# Mutating a minibinder against a DUF3010 family protein

The starting design is a 76-residue minibinder that sits along a strand and a helix of its target, a DUF3010 family protein from uncultured Treponema sp.

Target sequence: MHIGIEVKKQEIIIVSSNAIKNDLIPGYSVKLSLDNDEISECIDFKKSLKMLFEEKQVSQISLIVGNSDSSKIRIIIEYLIQEVSYQLNILINTYSSTAIKKLKDKFAKENKVDFSDYCSRFNLKKYQENAFLVTWRYGK

Starting binder: SVPGFELRVSEPVDEESAGGIRIRTATVRIESDDGRFRIEATLPAIVEEVSAAEFERELGRWADLKNRIAAAIAAH

The predicted pose of the binder on its target:
């Protein structure tokens, strides 16, 4: 199972992808939050990520990461995701937020459809689109 | 139900997408009693490809996830 992840403030947006035979099809979506950076909450959040990734048999993650100006909580969330992926031997690729526009343009050129229009075919919400897009990695 | 956590599952709703595909959707919400932990999952399925029984089994896996998360957190 390949999942894409975007961190928006204190929320994590996850969309699963079933990219079979080059057809990018979304599956389930998840929204999680980490309300503060207290160590006990970070530990609980990490445990919940681990249980989620194991239960859904996640084998690959595409993670959108912020720049050096990212908030403290965003940096912590991004780190915890990467730590869990390492502990579970999950393949993880990171993408800068600035690369998302280029990826959307590439999708449109290769598939001859605007990515937002493509997502509407599956009732995918606007806030889920970037997480879904990054499962369609560069060079496909 | 595991103490300290609540599971809420919406009634499934069948809708037609912009592409004319019929999609069944349910939402699963897992919340701790203190409000500090929240998961919201949305489970879509193409009605013509996923049976009602398969959809209900997938909802059951989300209920099992609630139990596993609660147990892992309680092991503190």
């Amino acid at each position: 199972m390949h999942i894409g992840i975007e961190v928006k403030k204190q929320e994590i947006i996850i969309v699963s992808s079933n990219a079979i035979k080059n057809d990018l099809i979304p599956g389930y979506s998840v929204k999680l939050s980490l309300d503060n950076d207290e160590i006990s909450e970070c530990i609980d959040f990490k445990k919940s990520l681990k249980m989620l990734f194991e239960e859904k048999q996640v084998s690959q993650i595409s993670l959108i990461v912020g720049n050096s100006d990212s908030s403290k909580i965003r940096i912590i969330i991004e780190y915890l995701i990467q730590e869990v992926s390492y502990q579970l031997n999950i393949l993880i690729n990171t993408y800068s937020s600035t690369a998302i526009k280029k990826l959307k343009d590439k999708f449109a050129k290769e598939n001859k459809v605007d990515f937002s229009d493509y997502c509407s075919r599956f009732n995918l919400k606007k806030y889920q689109e970037n997480a879904f897009l990054v499962t369609w990695r560069y060079g496909k | 139900s595991v103490p300290g956590f609540e599971l809420r599952v919406s009634e499934p709703v069948d809708e037609e997408s912009a592409g004319g595909i019929r999609i069944r959707t349910a939402t699963v919400r897992i919340e701790s009693d203190d409000g500090r932990f929240r998961i919201e999952a949305t489970l879509p399925a193409i009605v013509e490809e996923v049976s009602a029984a398969e959809f209900e089994r997938e909802l059951g896996r989300w209920a099992d996830l609630k139990n596993r998360i609660a147990a892992a957190i309680a092991a503190h």

The binder's fourth strand pairs with the target's strand at S29 and K31, its helix lies against the target's helix from D44 to K56, and its S17, A18 and I23 reach target residues 120–123. All structures and outcomes here are computed predictions, with nothing measured experimentally. Each trial mutates the baseline, the best binder so far.

## Trial 1

Q: What does P44F/R61E do?

A: Predicted affinity increases, and both mutations are kept. In the fourth strand, proline only touched target G27. Phenylalanine also covers Y28, S29 and L124, and forms a backbone hydrogen bond with G27, plausibly using the amide hydrogen that proline lacks. On the binder's helix, R61 grazed target E55 and K56, while E61 makes no lasting contact. Neither mutation can be credited alone.

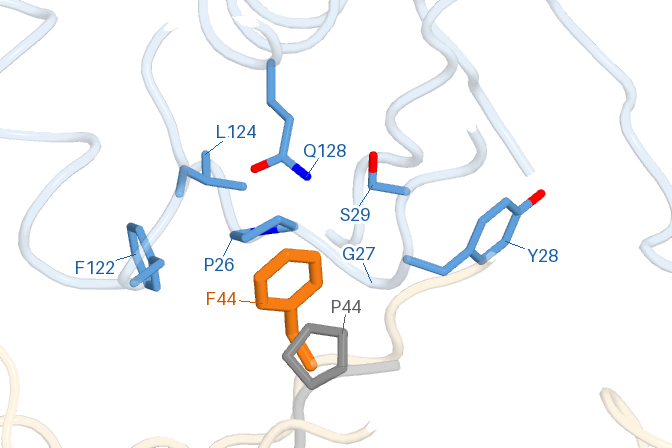
P44F near target G27, Y28, S29 and L124, with the old side chain gray, the new one orange and target residues blue. Dashes in these pictures mark polar contacts in a single prediction; some don't hold up in repeat predictions, and the text doesn't count them.

## Trial 2

Q: How does E15N fare in the second strand?

A: It is predicted to be neutral and is not kept. Glutamate and asparagine both just brush target N123, so the charge seems dispensable.

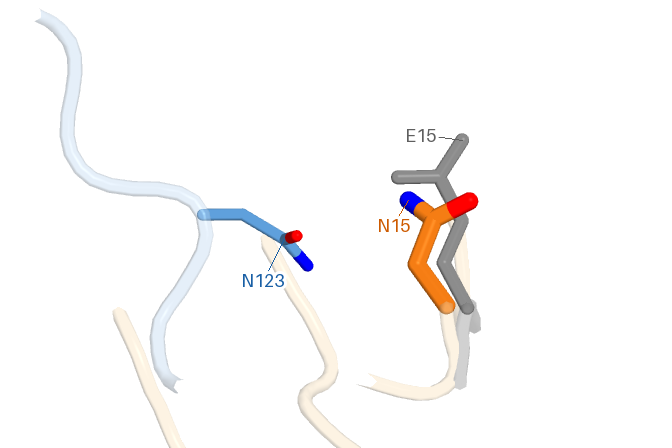
E15N beside target N123.

## Trial 3

Q: What follows from I39L/H76R?

A: The modelled interaction gets stronger, and the pair joins the baseline. In the fourth strand, leucine retains isoleucine's contact with target L32 and adds V30. At the binder's C-terminus, histidine's hydrogen bond to target D44 becomes a salt bridge from arginine. Better hydrophobic fit, charge pairing or both could be responsible.

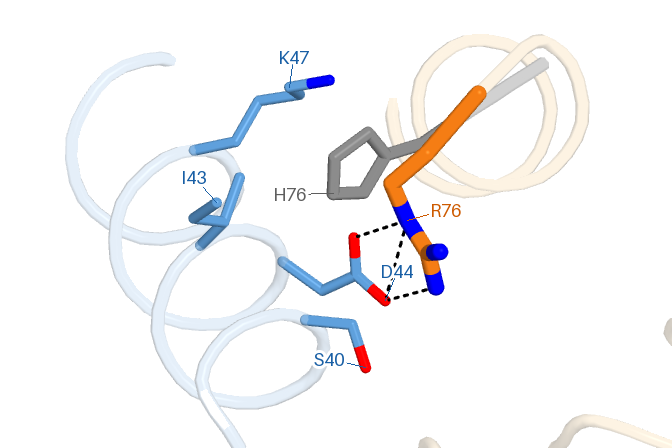
H76R near target D44 and K47.

## Trial 4

Q: What happens with R38E/R76N?

A: Predicted affinity holds about steady, and the baseline stays. Fourth-strand R38 loses its hydrogen bonds to target S33 and its salt bridge with D35, while N76 gives up the bridge to target D44. Neither arginine appears essential.

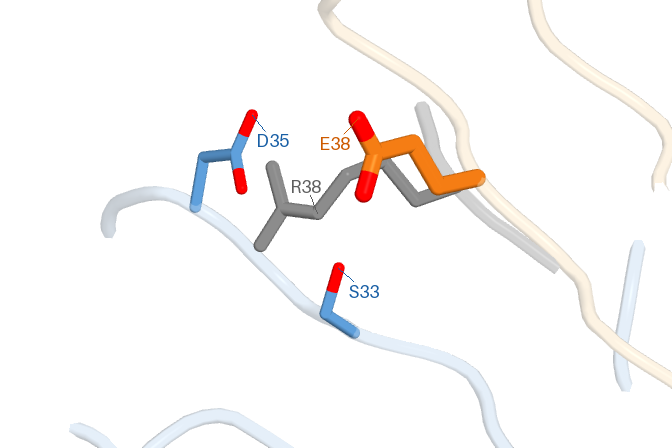
R38E near target S33 and D35.

## Trial 5

Q: What is the effect of R38Q/A41E, both in the fourth strand?

A: The pair is expected to reduce affinity sharply and is discarded. Q38 loses arginine's bonds to target S33 and D35. A41 only grazed target S29 and V30, whereas glutamate presses against V30 and forms a salt bridge with K56. Binder L39 and W62 lose contact with V30, and W62 with L52. Since losing R38 was tolerated in trial 4, the likelier cause is a charge intruding on this hydrophobic patch.

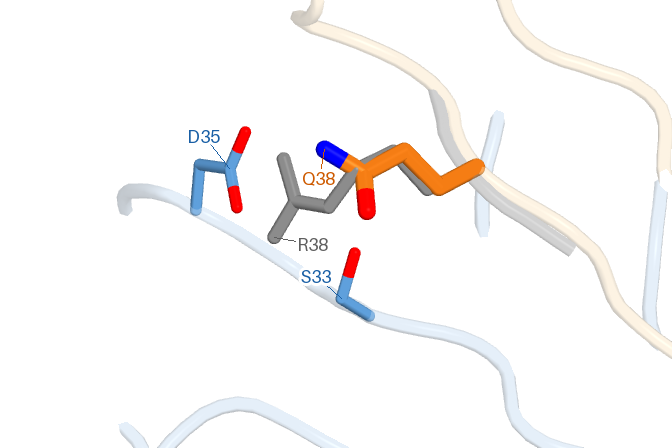
R38Q near target S33 and D35.

## Trial 6

Q: Does A18P matter in the second strand?

A: The modelled interaction is essentially unchanged, so alanine stays. Proline rests against target S120, which alanine only skimmed, but a few contacts along the binder's helix fade.

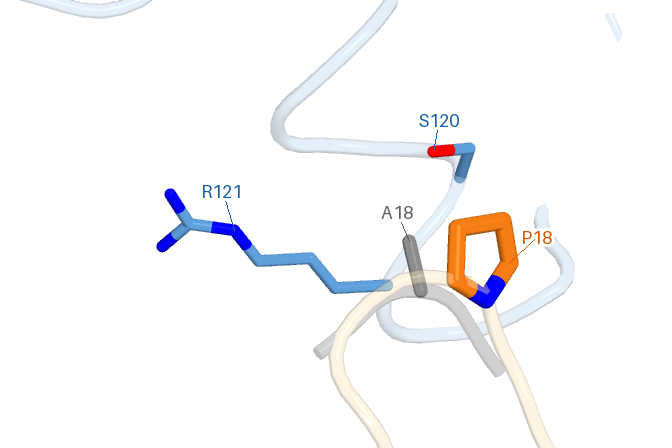
A18P beside target S120 and R121.

## Trial 7

Q: What comes of V28A in the third strand?

A: It is predicted to be beneficial and is carried forward. Neither side chain has a lasting target contact. Elsewhere, binder E61 gains a salt bridge with target K56 and binder R68 meets M51, although binder D64 nears the like-charged target E55. A smaller side chain may let the binder settle differently, but direct contacts do not explain the gain.

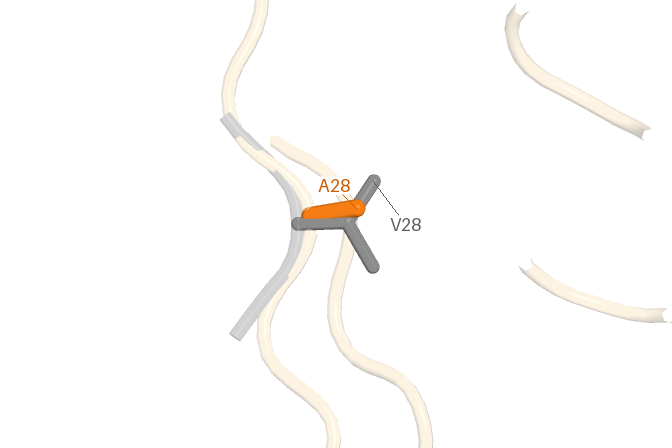
V28A, with no target residue close enough to be drawn.

## Trial 8

Q: How does F37W perform in the fourth strand?

A: The variant is a far poorer predicted binder and is dropped. Tryptophan keeps phenylalanine's contacts with target L32 and S48 and adds a hydrogen bond to S48. However, salt bridges from binder E40 to target K31 and from binder R68 to target E54 disappear. The larger ring may fit poorly between the target's strand and helix.

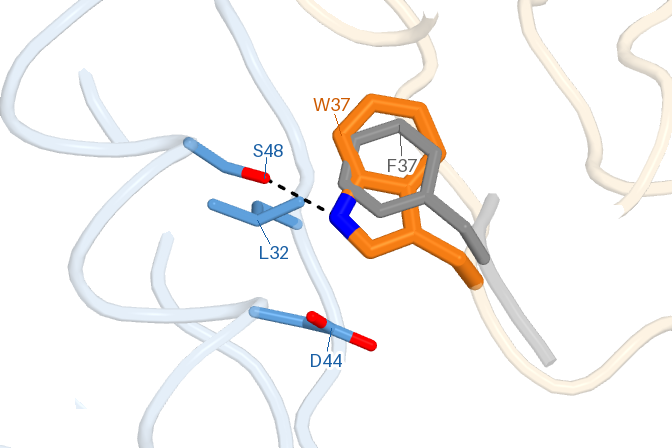
F37W near target L32, D44 and S48.

## Trial 9

Q: What does E15T do in the second strand?

A: Predicted affinity decreases, so glutamate remains. Threonine turns a glancing contact with target N123 into a hydrogen bond, yet binder E40 and E61 lose their salt bridges to target K31 and K56. The local contacts do not explain why threonine fares worse when asparagine was tolerated.

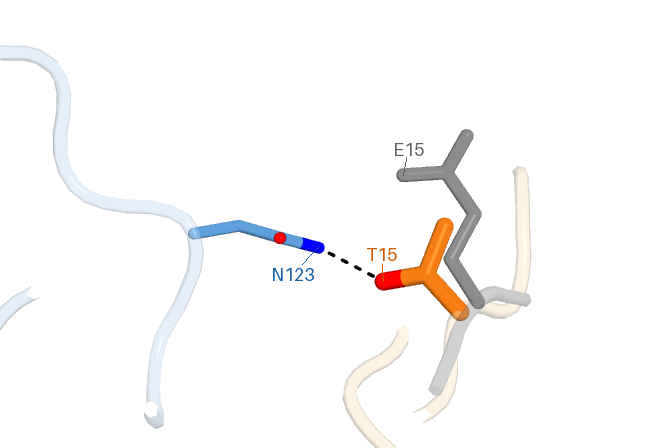
E15T beside target N123.

## Trial 10

Q: What about E15M/I46T?

A: The modelled interaction gets weaker, and neither mutation is kept. Methionine lies against target N123, but in the fourth strand, threonine loses isoleucine's faint contact with target I25 and F122. The salt bridges lost in trial 9 vanish again. Either mutation could be responsible.

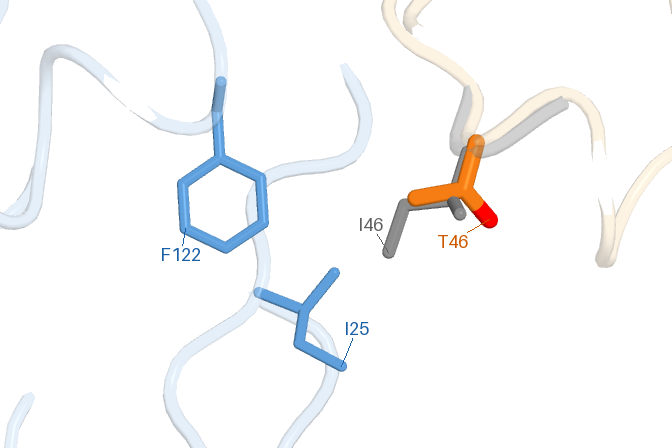
I46T near target I25 and F122.

## Trial 11

Q: What results from E16F/F44M?

A: The pair is predicted to be strongly deleterious and is set aside. In the second strand, E16 brushed target N123, while phenylalanine finds no stable partner. M44 keeps the backbone bond to target G27 and the contact with L124, but trades Y28 and S29 for P26. An unpartnered aromatic ring or the altered packing might contribute, and this trial cannot separate them.

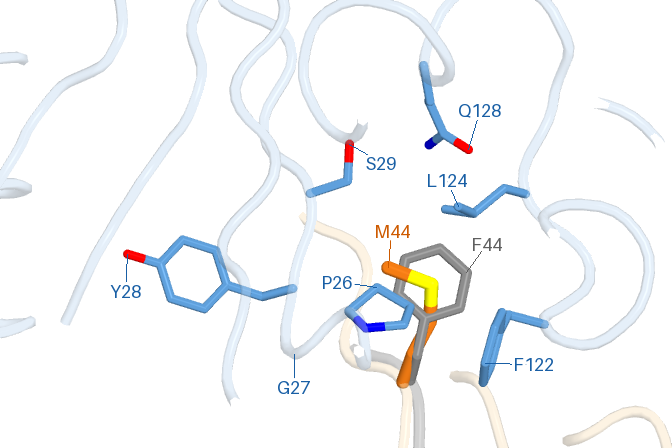
F44M near target P26, G27, Y28, S29 and L124.

## Trial 12

Q: How does K66L fare on the binder's helix?

A: It is expected to enhance affinity and enters the baseline. Neither residue holds a contact with the target. Binder R38 regains backbone pairing with target S33, while binder D64 leaves the like-charged target E55 and binder E61 loses its bridge to K56. Leucine may stabilize the binder's own fold, though the contacts cannot establish that.

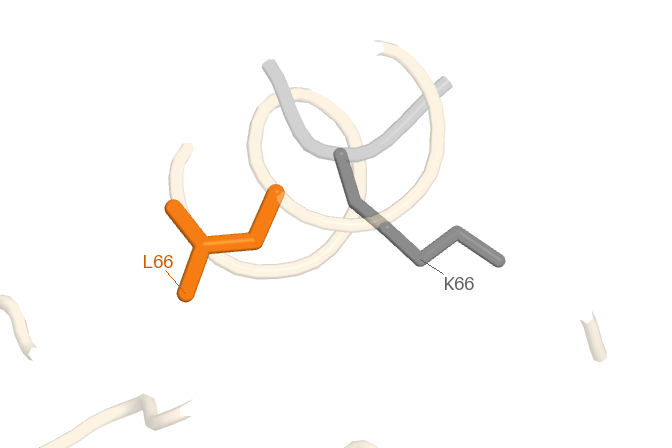
K66L, with no target residue near enough to be shown.

## Trial 13

Q: What does E40D change in the fourth strand?

A: Predicted affinity hardly moves, and the baseline stands. The shorter aspartate loses the salt bridge and side-chain contact with target K31 but preserves their backbone hydrogen bond.

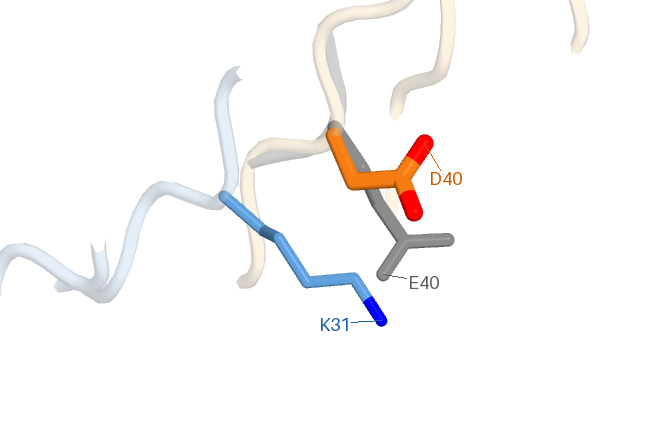
E40D beside target K31.

## Trial 14

Q: What about E40Q at the same position?

A: It too is predicted to be neutral and is not adopted. Uncharged glutamine loses the same side-chain interactions with target K31 and keeps the backbone bond. Together, these variants suggest that strand pairing matters more here than charge.

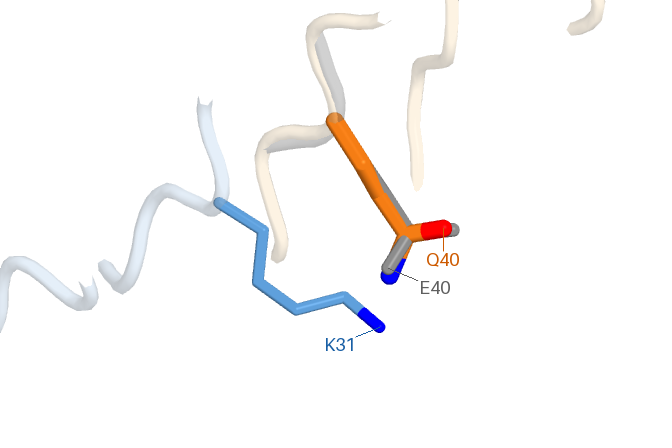
E40Q beside target K31.

## Trial 15

Q: What is the outcome of R38Q/T42V in the fourth strand?

A: The modelled interaction stays about as strong, leaving the baseline in place. Q38 again loses the bonds to target S33 and D35, while valine maintains threonine's backbone pairing with target S29. This tolerance of R38Q points further toward A41E as the problem in trial 5.

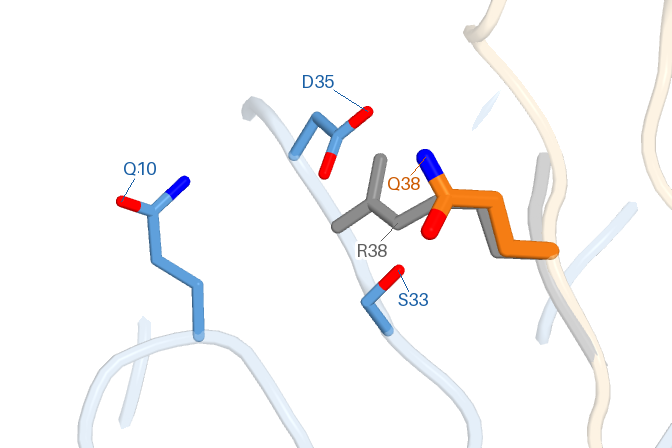
R38Q near target Q10, S33 and D35.

## Trial 16

Q: How does F37I/F44E fare?

A: The result is a poorer predicted binder, and it is not kept. I37 loses phenylalanine's contacts with target L32 and S48. E44 loses the backbone bond to target G27 and only skims the surface around L124. Reduced packing at both ends of the binder's strand is a plausible cause, though each mutation's share is unknown.

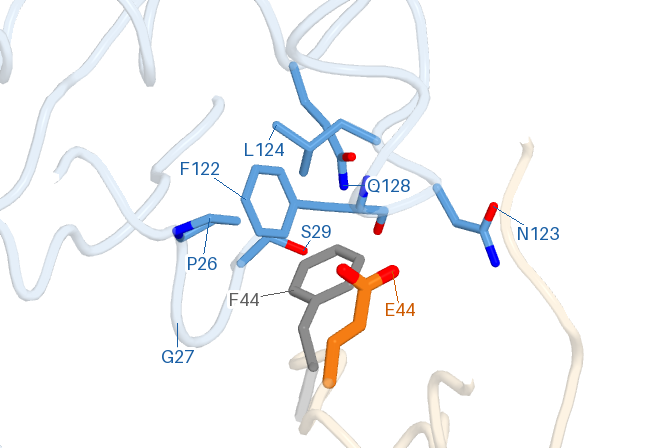
F44E near target G27, S29, F122 and L124.

## Trial 17

Q: What happens with A18P/F44P?

A: Predicted affinity is about the same, and the baseline is retained. P18 touches target S120 but loses alanine's contact with R121. P44 touches only target G27, without the backbone bond. F44 therefore seems less necessary than its broad contacts suggest, which cautions against crediting it for trial 1 or blaming its loss alone for trials 11 and 16.

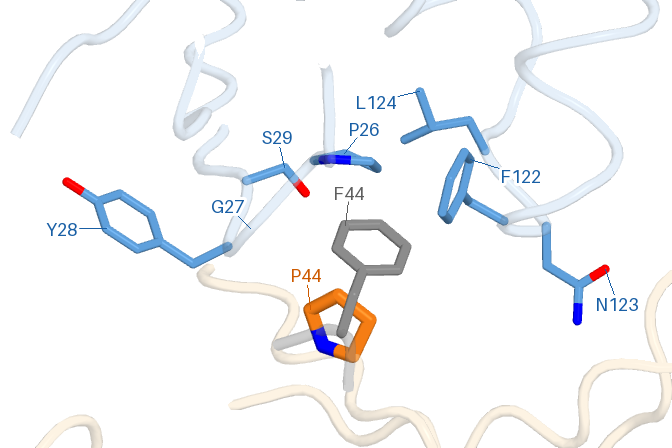
F44P near target G27, Y28, S29 and L124.

## The resulting design

The best design comes from trial 12 and carries V28A/I39L/P44F/R61E/K66L/H76R. It is a far better predicted binder than the start, with a confidently modelled interface.

Final binder: SVPGFELRVSEPVDEESAGGIRIRTATARIESDDGRFRLEATLFAIVEEVSAAEFERELGEWADLLNRIAAAIAAR

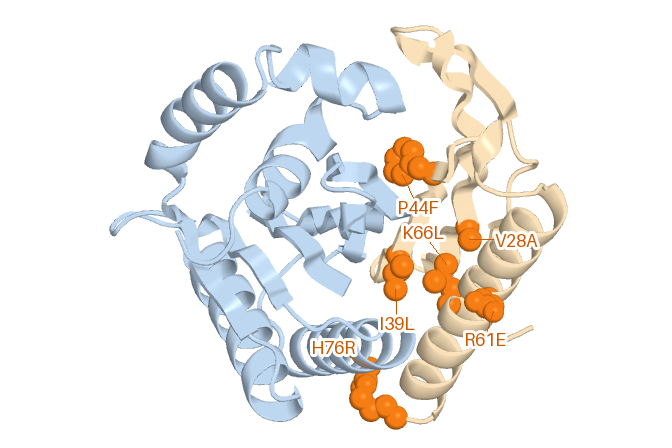
The whole final complex, with the target pale blue, the binder pale orange and side chains that differ from the start as orange spheres.

## What this target wants from a binder

The predictions favor a paired strand beside a hydrophobic helix face. Binder positions 38, 40, 42 and 44 make backbone bonds with target S33, K31, S29 and G27. The side chains at 38, 40 and 42 tolerate substitution, and position 44 accepts phenylalanine or, alongside A18P, proline. F37 and L39 cover target L32, with phenylalanine the best residue tried at 37.

On the binder's helix, hydrophobic W62, L65, I69 and A72 cover target Y28, V30, M51 and L52, although these positions were never varied. Binder R68 and R76 pair with target E55 and D44, but R76 appears replaceable. Away from the interface, the predictions favor alanine at binder position 28 and leucine at 66.

They disfavor tryptophan at 37, threonine at 15 and probably glutamate at 41, along with the pairs E15M/I46T, E16F/F44M and F37I/F44E. An added hydrogen bond or salt bridge does not by itself make a better predicted binder.